Student: This site on an I42 family protease inhibitor from the Bacteroidota/Chlorobiota group mixes exposed hydrophobic side chains with charges of both signs. How does a nanobody cover the greasy parts without stranding the polar ones?

The target is: MRNYFIILMFSLTYLGCNSKGSNSINRVDYDIEVGELFQVELNANRTTGYSWKWMNSESISIVDSIDLSYKPDTSALVGSGGAEIWIFKGMKPGIDSLKFEYSRPWEQNSVSKSKVVTIRVK

The starting nanobody is: QVQLAESGGGLVQPGGSLRLSCSASGGFSRLYIMGWYRQAPGKQRELVASIDLDGSGYTNYADSVKGRFTISRDNVEKRVYLEMNNLKPEDTAVYYCNAQGLKGQYWGQGTQVTVSS

Folding the sequences together gives this model.
């Protein structure tokens, strides 16, 4: 059971009912309006050659990616990592999930972690 | 849509140098990694070098080229260079530019590098 709860749903209780077959507001990571920008932050260590890839971009029409930058952890030791900051824009109403994989682009079967982010655009 | 144009390949003697250039044109996607791969006859395509374009500047090199090859970027344009020094016969291959965008990757057509006496 995931505890939440999800900060963006601070007024909603995020609890352990496991009704996974429904699209409900309790499982939305970002709830935005058409034209609104939102930011997905993904932990990354670019010194290793690993980076995030948006795997299902061709099947998603409710948002579009507009920018990507890398923010290293400036307070930390060499090689301590950082984050990729992905900027998206709501394009049309709907609900869908963005799927990301963390890999070395040149290396087959190098996926080491993944992330799913559920977006509602209203 | 992004298009990649390579230049700088050619025939060179062992110990010689070449500089490859790749420029990206088209305006829709930000590119965040660019690099060079190579494919010799009968071998799989392999990474030669890559460089991050999003301000980090991190580079990666194949072990076989470390100390001889240097990847660099133009800060103003989406352009990368591969400086190849002390070239050896085993560096003979077709060299491909690659770029990673927000929605996928792009490949150039390739440029032949031949190291032979």
């Amino acid at each position: 059971m995931r505890n939440y709860f999800i900060i963006l749903m601070f007024s909603l209780t995020y609890l352990g009912c496991n009704s996974k077959g429904s699209n409900s507001i309790n499982r939305v990571d970002y709830d935005i309006e058409v034209g609104e920008l939102f930011q997905v932050e993904l932990n990354a260590n670019r010194t290793t050659g690993y980076s995030w890839k948006w795997m299902n971009s061709e099947s998603i029409s409710i948002v579009d990616s507009i920018d990507l930058s890398y923010k290293p952890d400036t307070s930390a030791l060499v090689g301590s990592g950082g984050a990729e900051i992905w900027i998206f824009k709501g394009m049309k109403p709907g609900i869908d999930s963005l799927k990301f994989e963390y890999s070395r682009p040149w290396e087959q079967n190098s996926v080491s972690k993944s992330k799913v982010v559920t977006i509602r655009v209203k | 849509q992004v298009q990649l144009a390579e230049s700088g390949g050619g025939l060179v003697q062992p110990g010689g140098s070449l500089r490859l250039s790749c420029s990206a044109s088209g305006g829709f996607s930000r590119l965040y990694i660019m690099g060079w791969y190579r494919q010799a006859p009968g071998k799989q395509r392999e990474l030669v070098a890559s460089i991050d374009l999003d301000g980090s500047g991190y580079t990666n090199y194949a072990d076989s080229v470390k100390g001889r090859f240097t990847i660099s970027r133009d800060n103003v344009e989406k352009r990368v260079y591969l400086e190849m020094n002390n070239l050896k016969p085993e560096d003979t291959a077709v060299y491909y530019c690659n770029a990673q965008g927000l929605k996928g990757q792009y490949w150039g057509q390739g440029t032949q590098v031949t190291v032979s006496s």

Tutor: All the structures and changes in binding here are computed, not measured. Numbering runs sequentially along each chain, with no antibody scheme.

Initially, the binder's framework residues Tyr37, Leu47 and Asn60 gather around target Trp106. In CDR1, Arg30 pairs with target Asp67, while Tyr32 hydrogen-bonds to the backbone of target Trp52. In CDR2, Asp52 and Asp54 form salt bridges with target Arg46. CDR3 reaches target Pro105 and the strand from Asp64 to Leu68.

Student: Would the first trial, S50I+K103P, likely compromise the binder's hold?

Tutor: Yes, the predicted hold is far weaker. Binder Lys103 normally pairs with target Asp64, rests against Trp54 and Ser57, and bonds to Ser57 through its backbone. Binder Ser50 only grazes target Trp106. Proline has neither a charge nor a backbone NH, which could explain the loss, but the variant cannot be placed reliably and either swap may contribute.

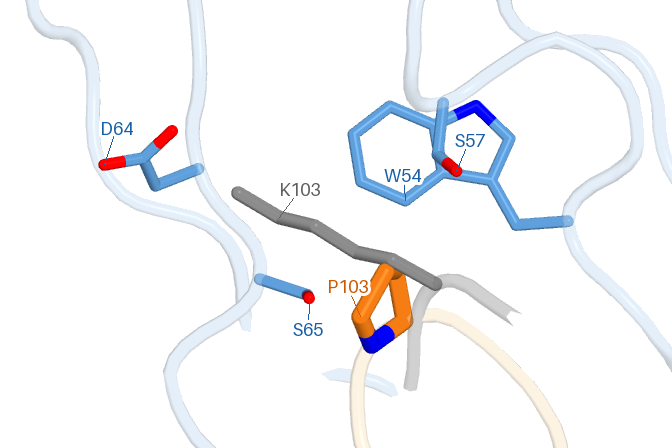
K103P is shown with the old side chain gray, the new one orange, and target Trp54, Ser57, Asp64 and Ser65 blue. Throughout, dashed lines are the polar contacts of just the one model drawn; only those that persist from model to model count as bonds in the text.

Student: Is Y32F+S50G harmful or helpful?

Tutor: Harmful, according to the prediction. Phenylalanine retains the ring that binder Tyr32 lays against target Leu68, but lacks the hydroxyl for bonding to Trp52. Glycine at binder position 50 may also loosen the local backbone. Both are inferences, since no dependable complex emerges.

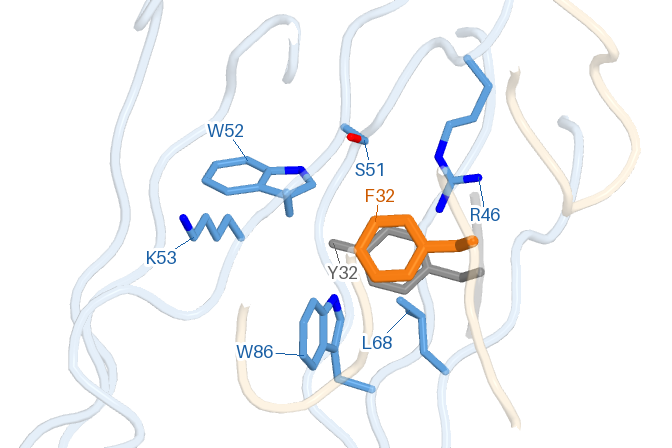
Y32F is shown near target Trp52, Leu68 and Trp86.

Student: Tell me whether R30N+Q105E leaves binding better or worse than the parent sequence.

Tutor: Better, as modelled, so this becomes the parent sequence. Binder position 30 trades its salt bridge with target Asp67 for a hydrogen bond to the Ile66 backbone. Binder Gln105 has no steady partner, whereas glutamate just reaches target Lys53, plausibly drawn by its charge. Either swap could be responsible. The gain comes despite binder Tyr58 leaving target Tyr70 and binder Lys103 leaving target Trp54.

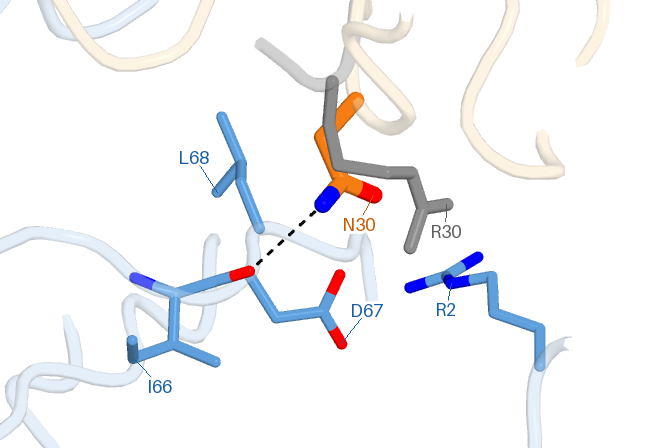
R30N is shown beside target Ile66, Asp67 and Leu68.

Student: How would you describe the impact of I33L+Q100L on binding?

Tutor: Positive, by the prediction, and both swaps carry forward. In CDR1, binder Ile33 merely brushes target Arg46 and Ser51, but leucine settles against Pro105. In CDR3, Leu100 keeps glutamine's contact with that same proline. Two leucines probably suit its nonpolar ring, although binder Asn30 loses its hydrogen bond in this model.

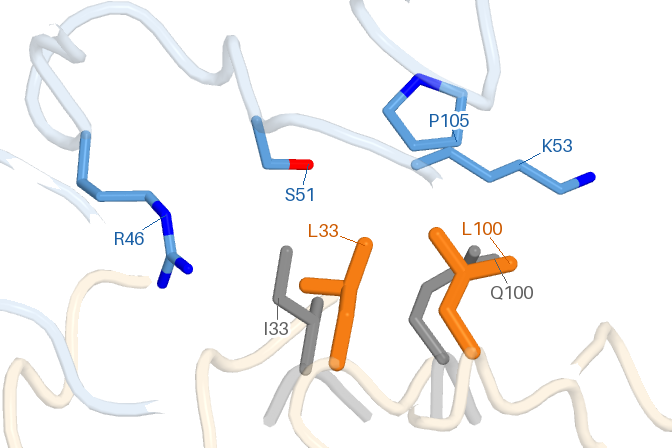
I33L+Q100L is shown with target Arg46, Ser51, Lys53 and Pro105.

Student: Should S56G+L102D go into the affinity-maturation round?

Tutor: Yes; it is predicted to boost binding and becomes the parent sequence. Glycine at CDR2 position 56 gives up serine's contact with target Tyr70. Binder Leu102 lies along target residues 65 to 68; aspartate touches Ser65, Leu68 and Trp86 and adds a hydrogen bond to Ser65. Binder Lys103 also comes to rest on that serine. A short polar group may suit this strand, though neither swap is tested alone.

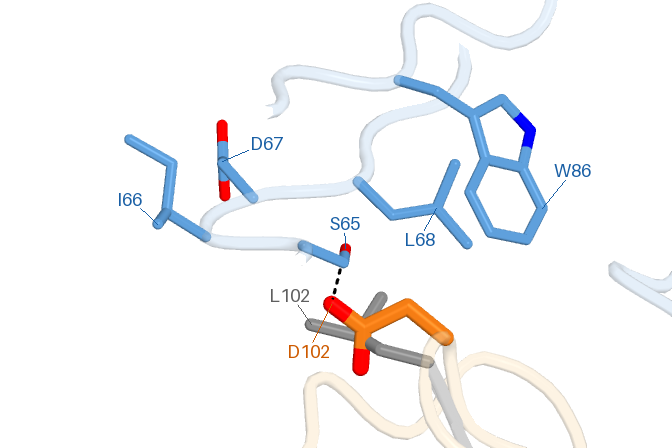
L102D is shown against target Ser65, Leu68 and Trp86.

Student: Would Y32H+E105M likely compromise the hold?

Tutor: Yes, the computed hold weakens sharply, with no reliable placement on the target. In the current parent sequence, binder Glu105 has a full salt bridge with target Lys53, which methionine cannot make. Histidine at binder position 32 is also shorter than tyrosine and may not reach the backbone of target Trp52.

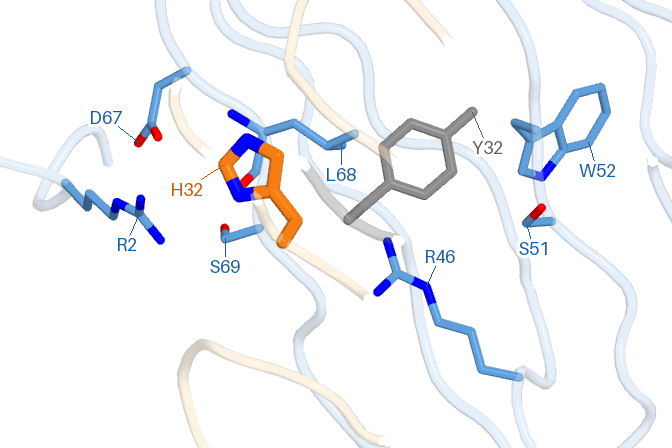
Y32H is shown near target Arg46, Trp52 and Leu68.

Student: Is S50T+D102Y harmful or helpful?

Tutor: Very harmful, the prediction suggests. Binder Thr50 meets target Trp106 more fully than serine does. Binder Tyr102 spreads over target residues 65 to 68 and Trp86, bonding to Ser65 through its own backbone and to the backbone of Ile66. Aspartate's side-chain bond disappears, as does binder Lys103's packing against target Ser65, but the contacts don't readily explain so large a drop.

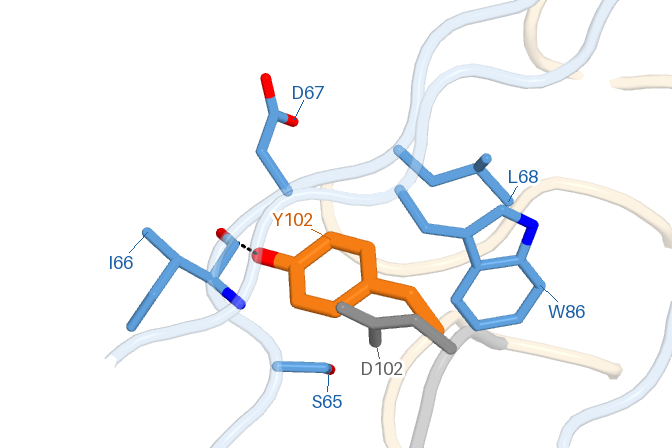
D102Y is shown with target Ser65, Ile66, Leu68 and Trp86.

Student: Does L33K+D52T leave binding better or worse than the parent sequence?

Tutor: Far worse in the model, and the binder sits differently. Its residue 33 leaves target Pro105 and only skims Asp67, while its Thr52 finds no steady partner to replace the salt bridge with target Arg46. Adding charge at a nonpolar contact and removing it from an ion pair may both unsettle the original arrangement.

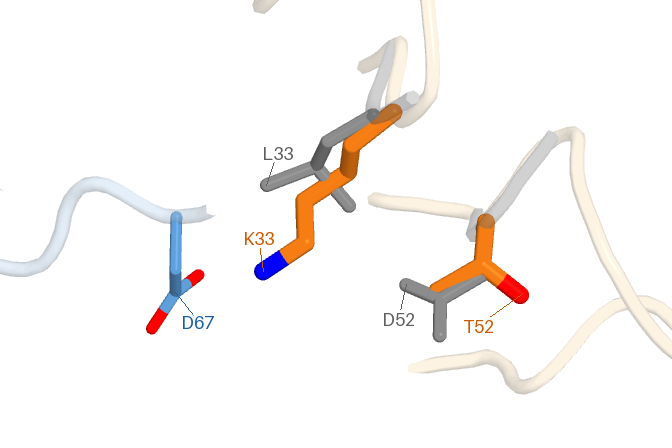
L33K+D52T is shown near target Asp67, with the old binder laid onto the new pose.

Student: What impact does D54L+D102I have on binding?

Tutor: A negative one, as predicted. Binder Leu54 touches target Arg46, Leu68 and Tyr70 but forfeits the salt bridge to Arg46. Binder Ile102 covers the target strand, bonding to Ser65 only through its backbone, and binder Lys103 stops packing there. Binder Tyr32 gains contacts with target Arg46 and Trp86, yet the additions apparently cannot make up for the two carboxylates.

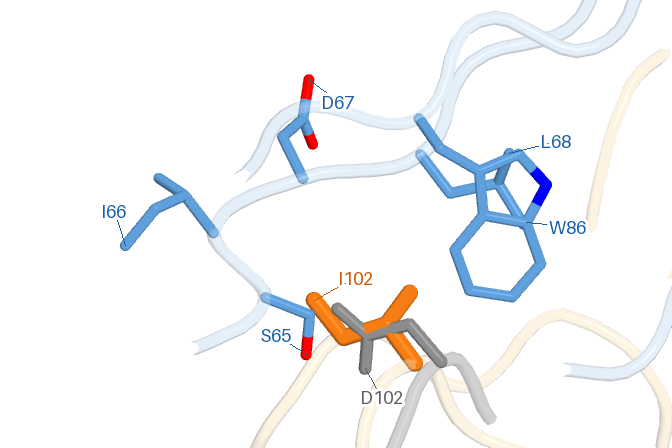
D102I is shown along target Ser65 to Leu68, with Trp86.

Student: Should N30Y+Y32N go into affinity maturation?

Tutor: No; it is expected to undermine binding badly. In the parent sequence, binder Asn30 again bonds to the backbone of target Ile66, as binder Tyr32 does to that of Trp52. Both replacements simply lean on target Leu68, and binder Leu100 slips off target Pro105. Losing those directional bonds probably leaves the loops less well positioned.

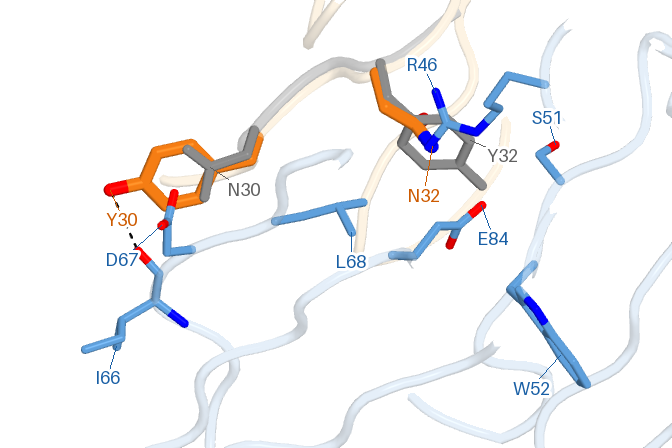
N30Y+Y32N is shown with target Trp52, Ile66, Asp67 and Leu68.

Student: Would Y32D+S50F likely compromise the hold?

Tutor: Yes, severely, by the prediction, and no trustworthy complex results. Aspartate at binder position 32 lacks tyrosine's reach toward target Trp52 and its ring for Leu68. Phenylalanine in place of the binder's small Ser50 might also crowd target Trp106.

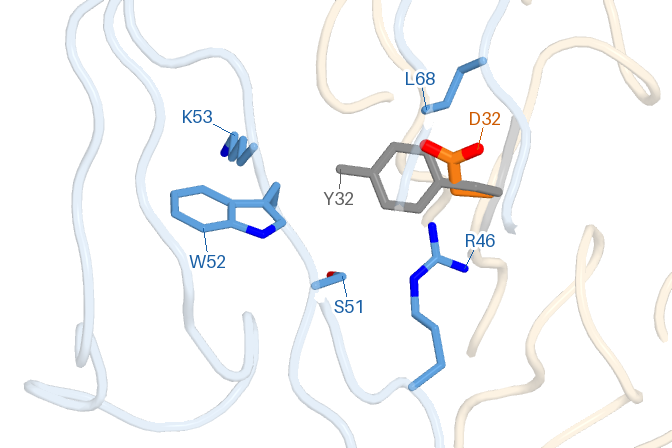
Y32D is shown near target Trp52 and Leu68, with the variant laid onto the parent's pose.

Student: Is Y58I+L100Y harmful or helpful?

Tutor: Strongly harmful, as computed. Binder position 58 still meets target Arg46 and Thr47, and position 100 still meets target Pro105. Elsewhere, though, salt bridges vanish between binder Asp52 and target Arg46, and between binder Glu105 and target Lys53. The new shapes may shift the binder enough to separate those charges.

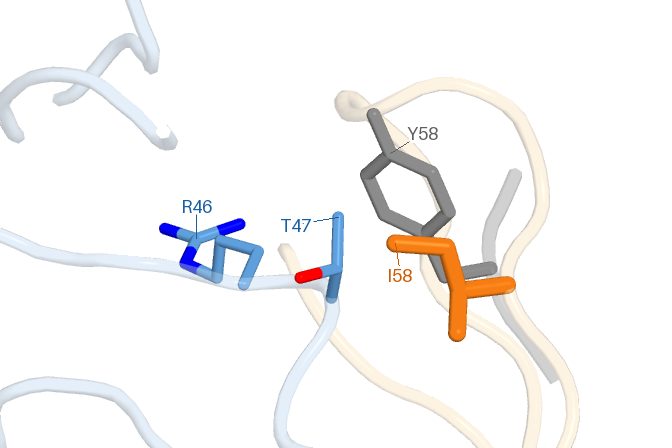
Y58I is shown beside target Arg46 and Thr47.

Student: Tell me whether D52M+D102Y leaves binding better or worse.

Tutor: Much worse, in the prediction. Binder Met52 lies against target Arg46 and Gly49 without aspartate's salt bridge, and binder Tyr102 again spreads along the Ser65 strand. The binder's Tyr32 and Leu33 gain contacts, but its Tyr37 leaves target Trp106, its Tyr58 leaves Arg46, and its Lys103 loses the bond to Ser57. New packing seems a poor exchange for the established interactions.

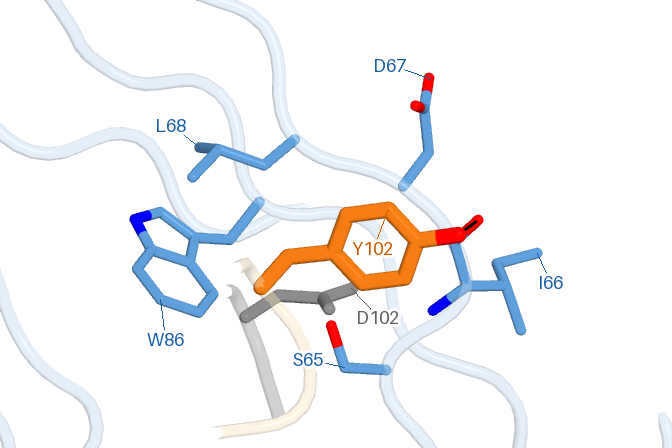
D102Y is shown over target Ser65 to Leu68 and Trp86.

Student: How would you describe the impact of L33V+K103T?

Tutor: Strongly negative for predicted binding, with no convincing placement. Threonine cannot reproduce binder Lys103's salt bridge to target Asp64 and is probably too short for its bond to the Ser65 backbone. Valine at binder position 33 may likewise fall short of target Pro105.

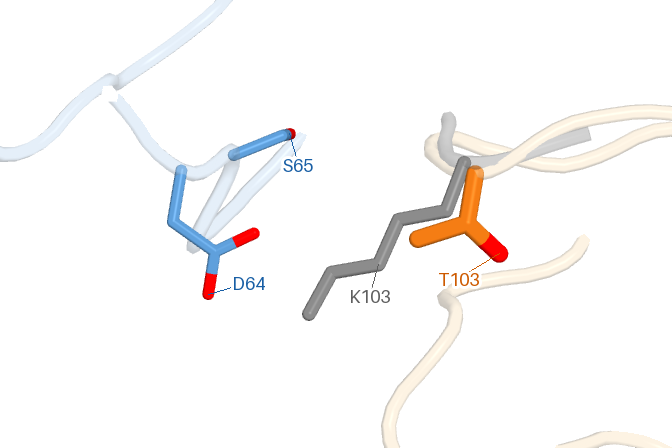
K103T is shown near target Asp64 and Ser65, with the variant laid onto the parent's pose.

Student: Should Y32R+Y58R go into the maturation round?

Tutor: No; modelled binding falls steeply, and the binder's position becomes uncertain. The swaps remove the rings resting on target Leu68 and on Arg46 and Thr47. They also introduce positive charges near target Arg46, which could repel them.

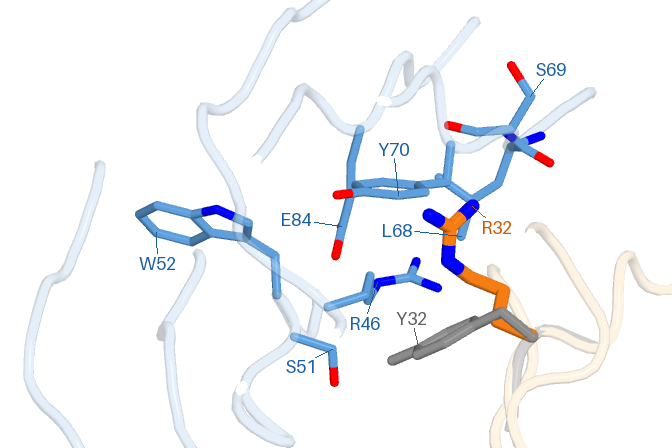
Y32R is shown near target Arg46, Trp52 and Leu68, with the variant laid onto the parent's pose.

Student: Would L33F+E105D likely compromise the hold?

Tutor: Yes, the predicted loss is large. Yet binder Phe33 keeps target Pro105 and adds Trp106, while binder Asp105 still pairs with target Lys53. A bulkier ring or shorter acid might strain the fit, but the contacts don't explain this result.

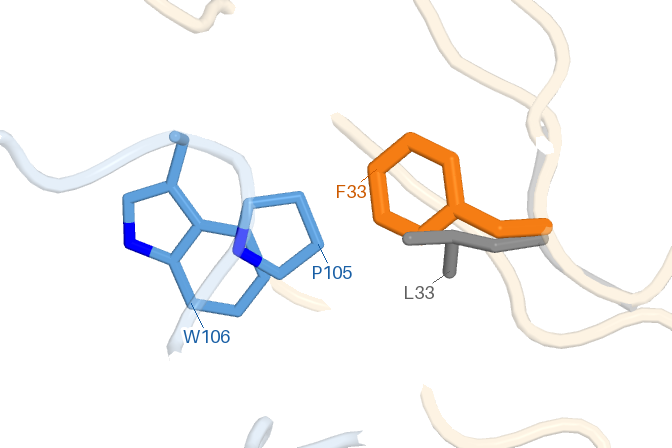
L33F is shown beside target Pro105 and Trp106.

Student: Which design comes out best overall?

Tutor: The one from the fifth trial, carrying R30N+I33L+S56G+Q100L+L102D+Q105E. It is predicted to bind far better than the start, with a confidently modelled interface.

Its sequence is: QVQLAESGGGLVQPGGSLRLSCSASGGFSNLYLMGWYRQAPGKQRELVASIDLDGGGYTNYADSVKGRFTISRDNVEKRVYLEMNNLKPEDTAVYYCNALGDKGEYWGQGTQVTVSS

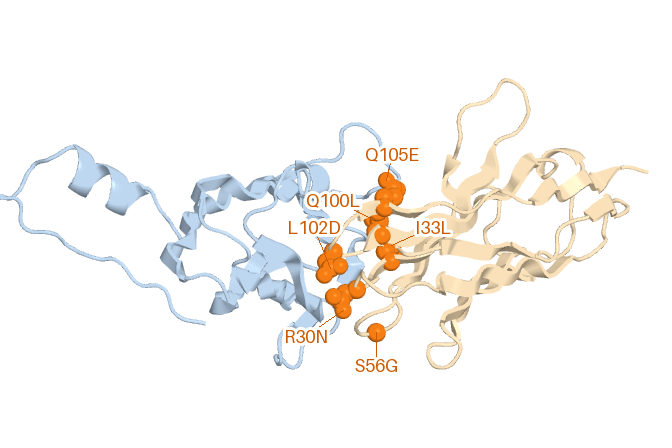
The whole final complex is shown with the target pale blue, the binder pale orange, and side chains that differ from the start as orange spheres.

Student: So what does this target want from a binder?

Tutor: The predictions favor matched charges: binder Asp52 and Asp54 for target Arg46, binder Lys103 for target Asp64, and binder Glu105 for target Lys53. They favor leucines at binder positions 33 and 100 around target Pro105, with Tyr58 retained against target Arg46 and Thr47. The unvaried framework residues Tyr37, Leu47 and Asn60 cover target Trp106.

Along the target's strands, they favor well-placed hydrogen bonds: binder Tyr32 to the Trp52 backbone, binder Asn30 to the Ile66 backbone, and binder Asp102 to Ser65.

They argue against replacing binder Tyr32 or Lys103, trading the interface acids for hydrophobic residues, or adding bulk at binder positions 33, 50 and 100 merely to touch more surface. Because every trial pairs two swaps, these preferences are firmer for the combinations than for any single residue.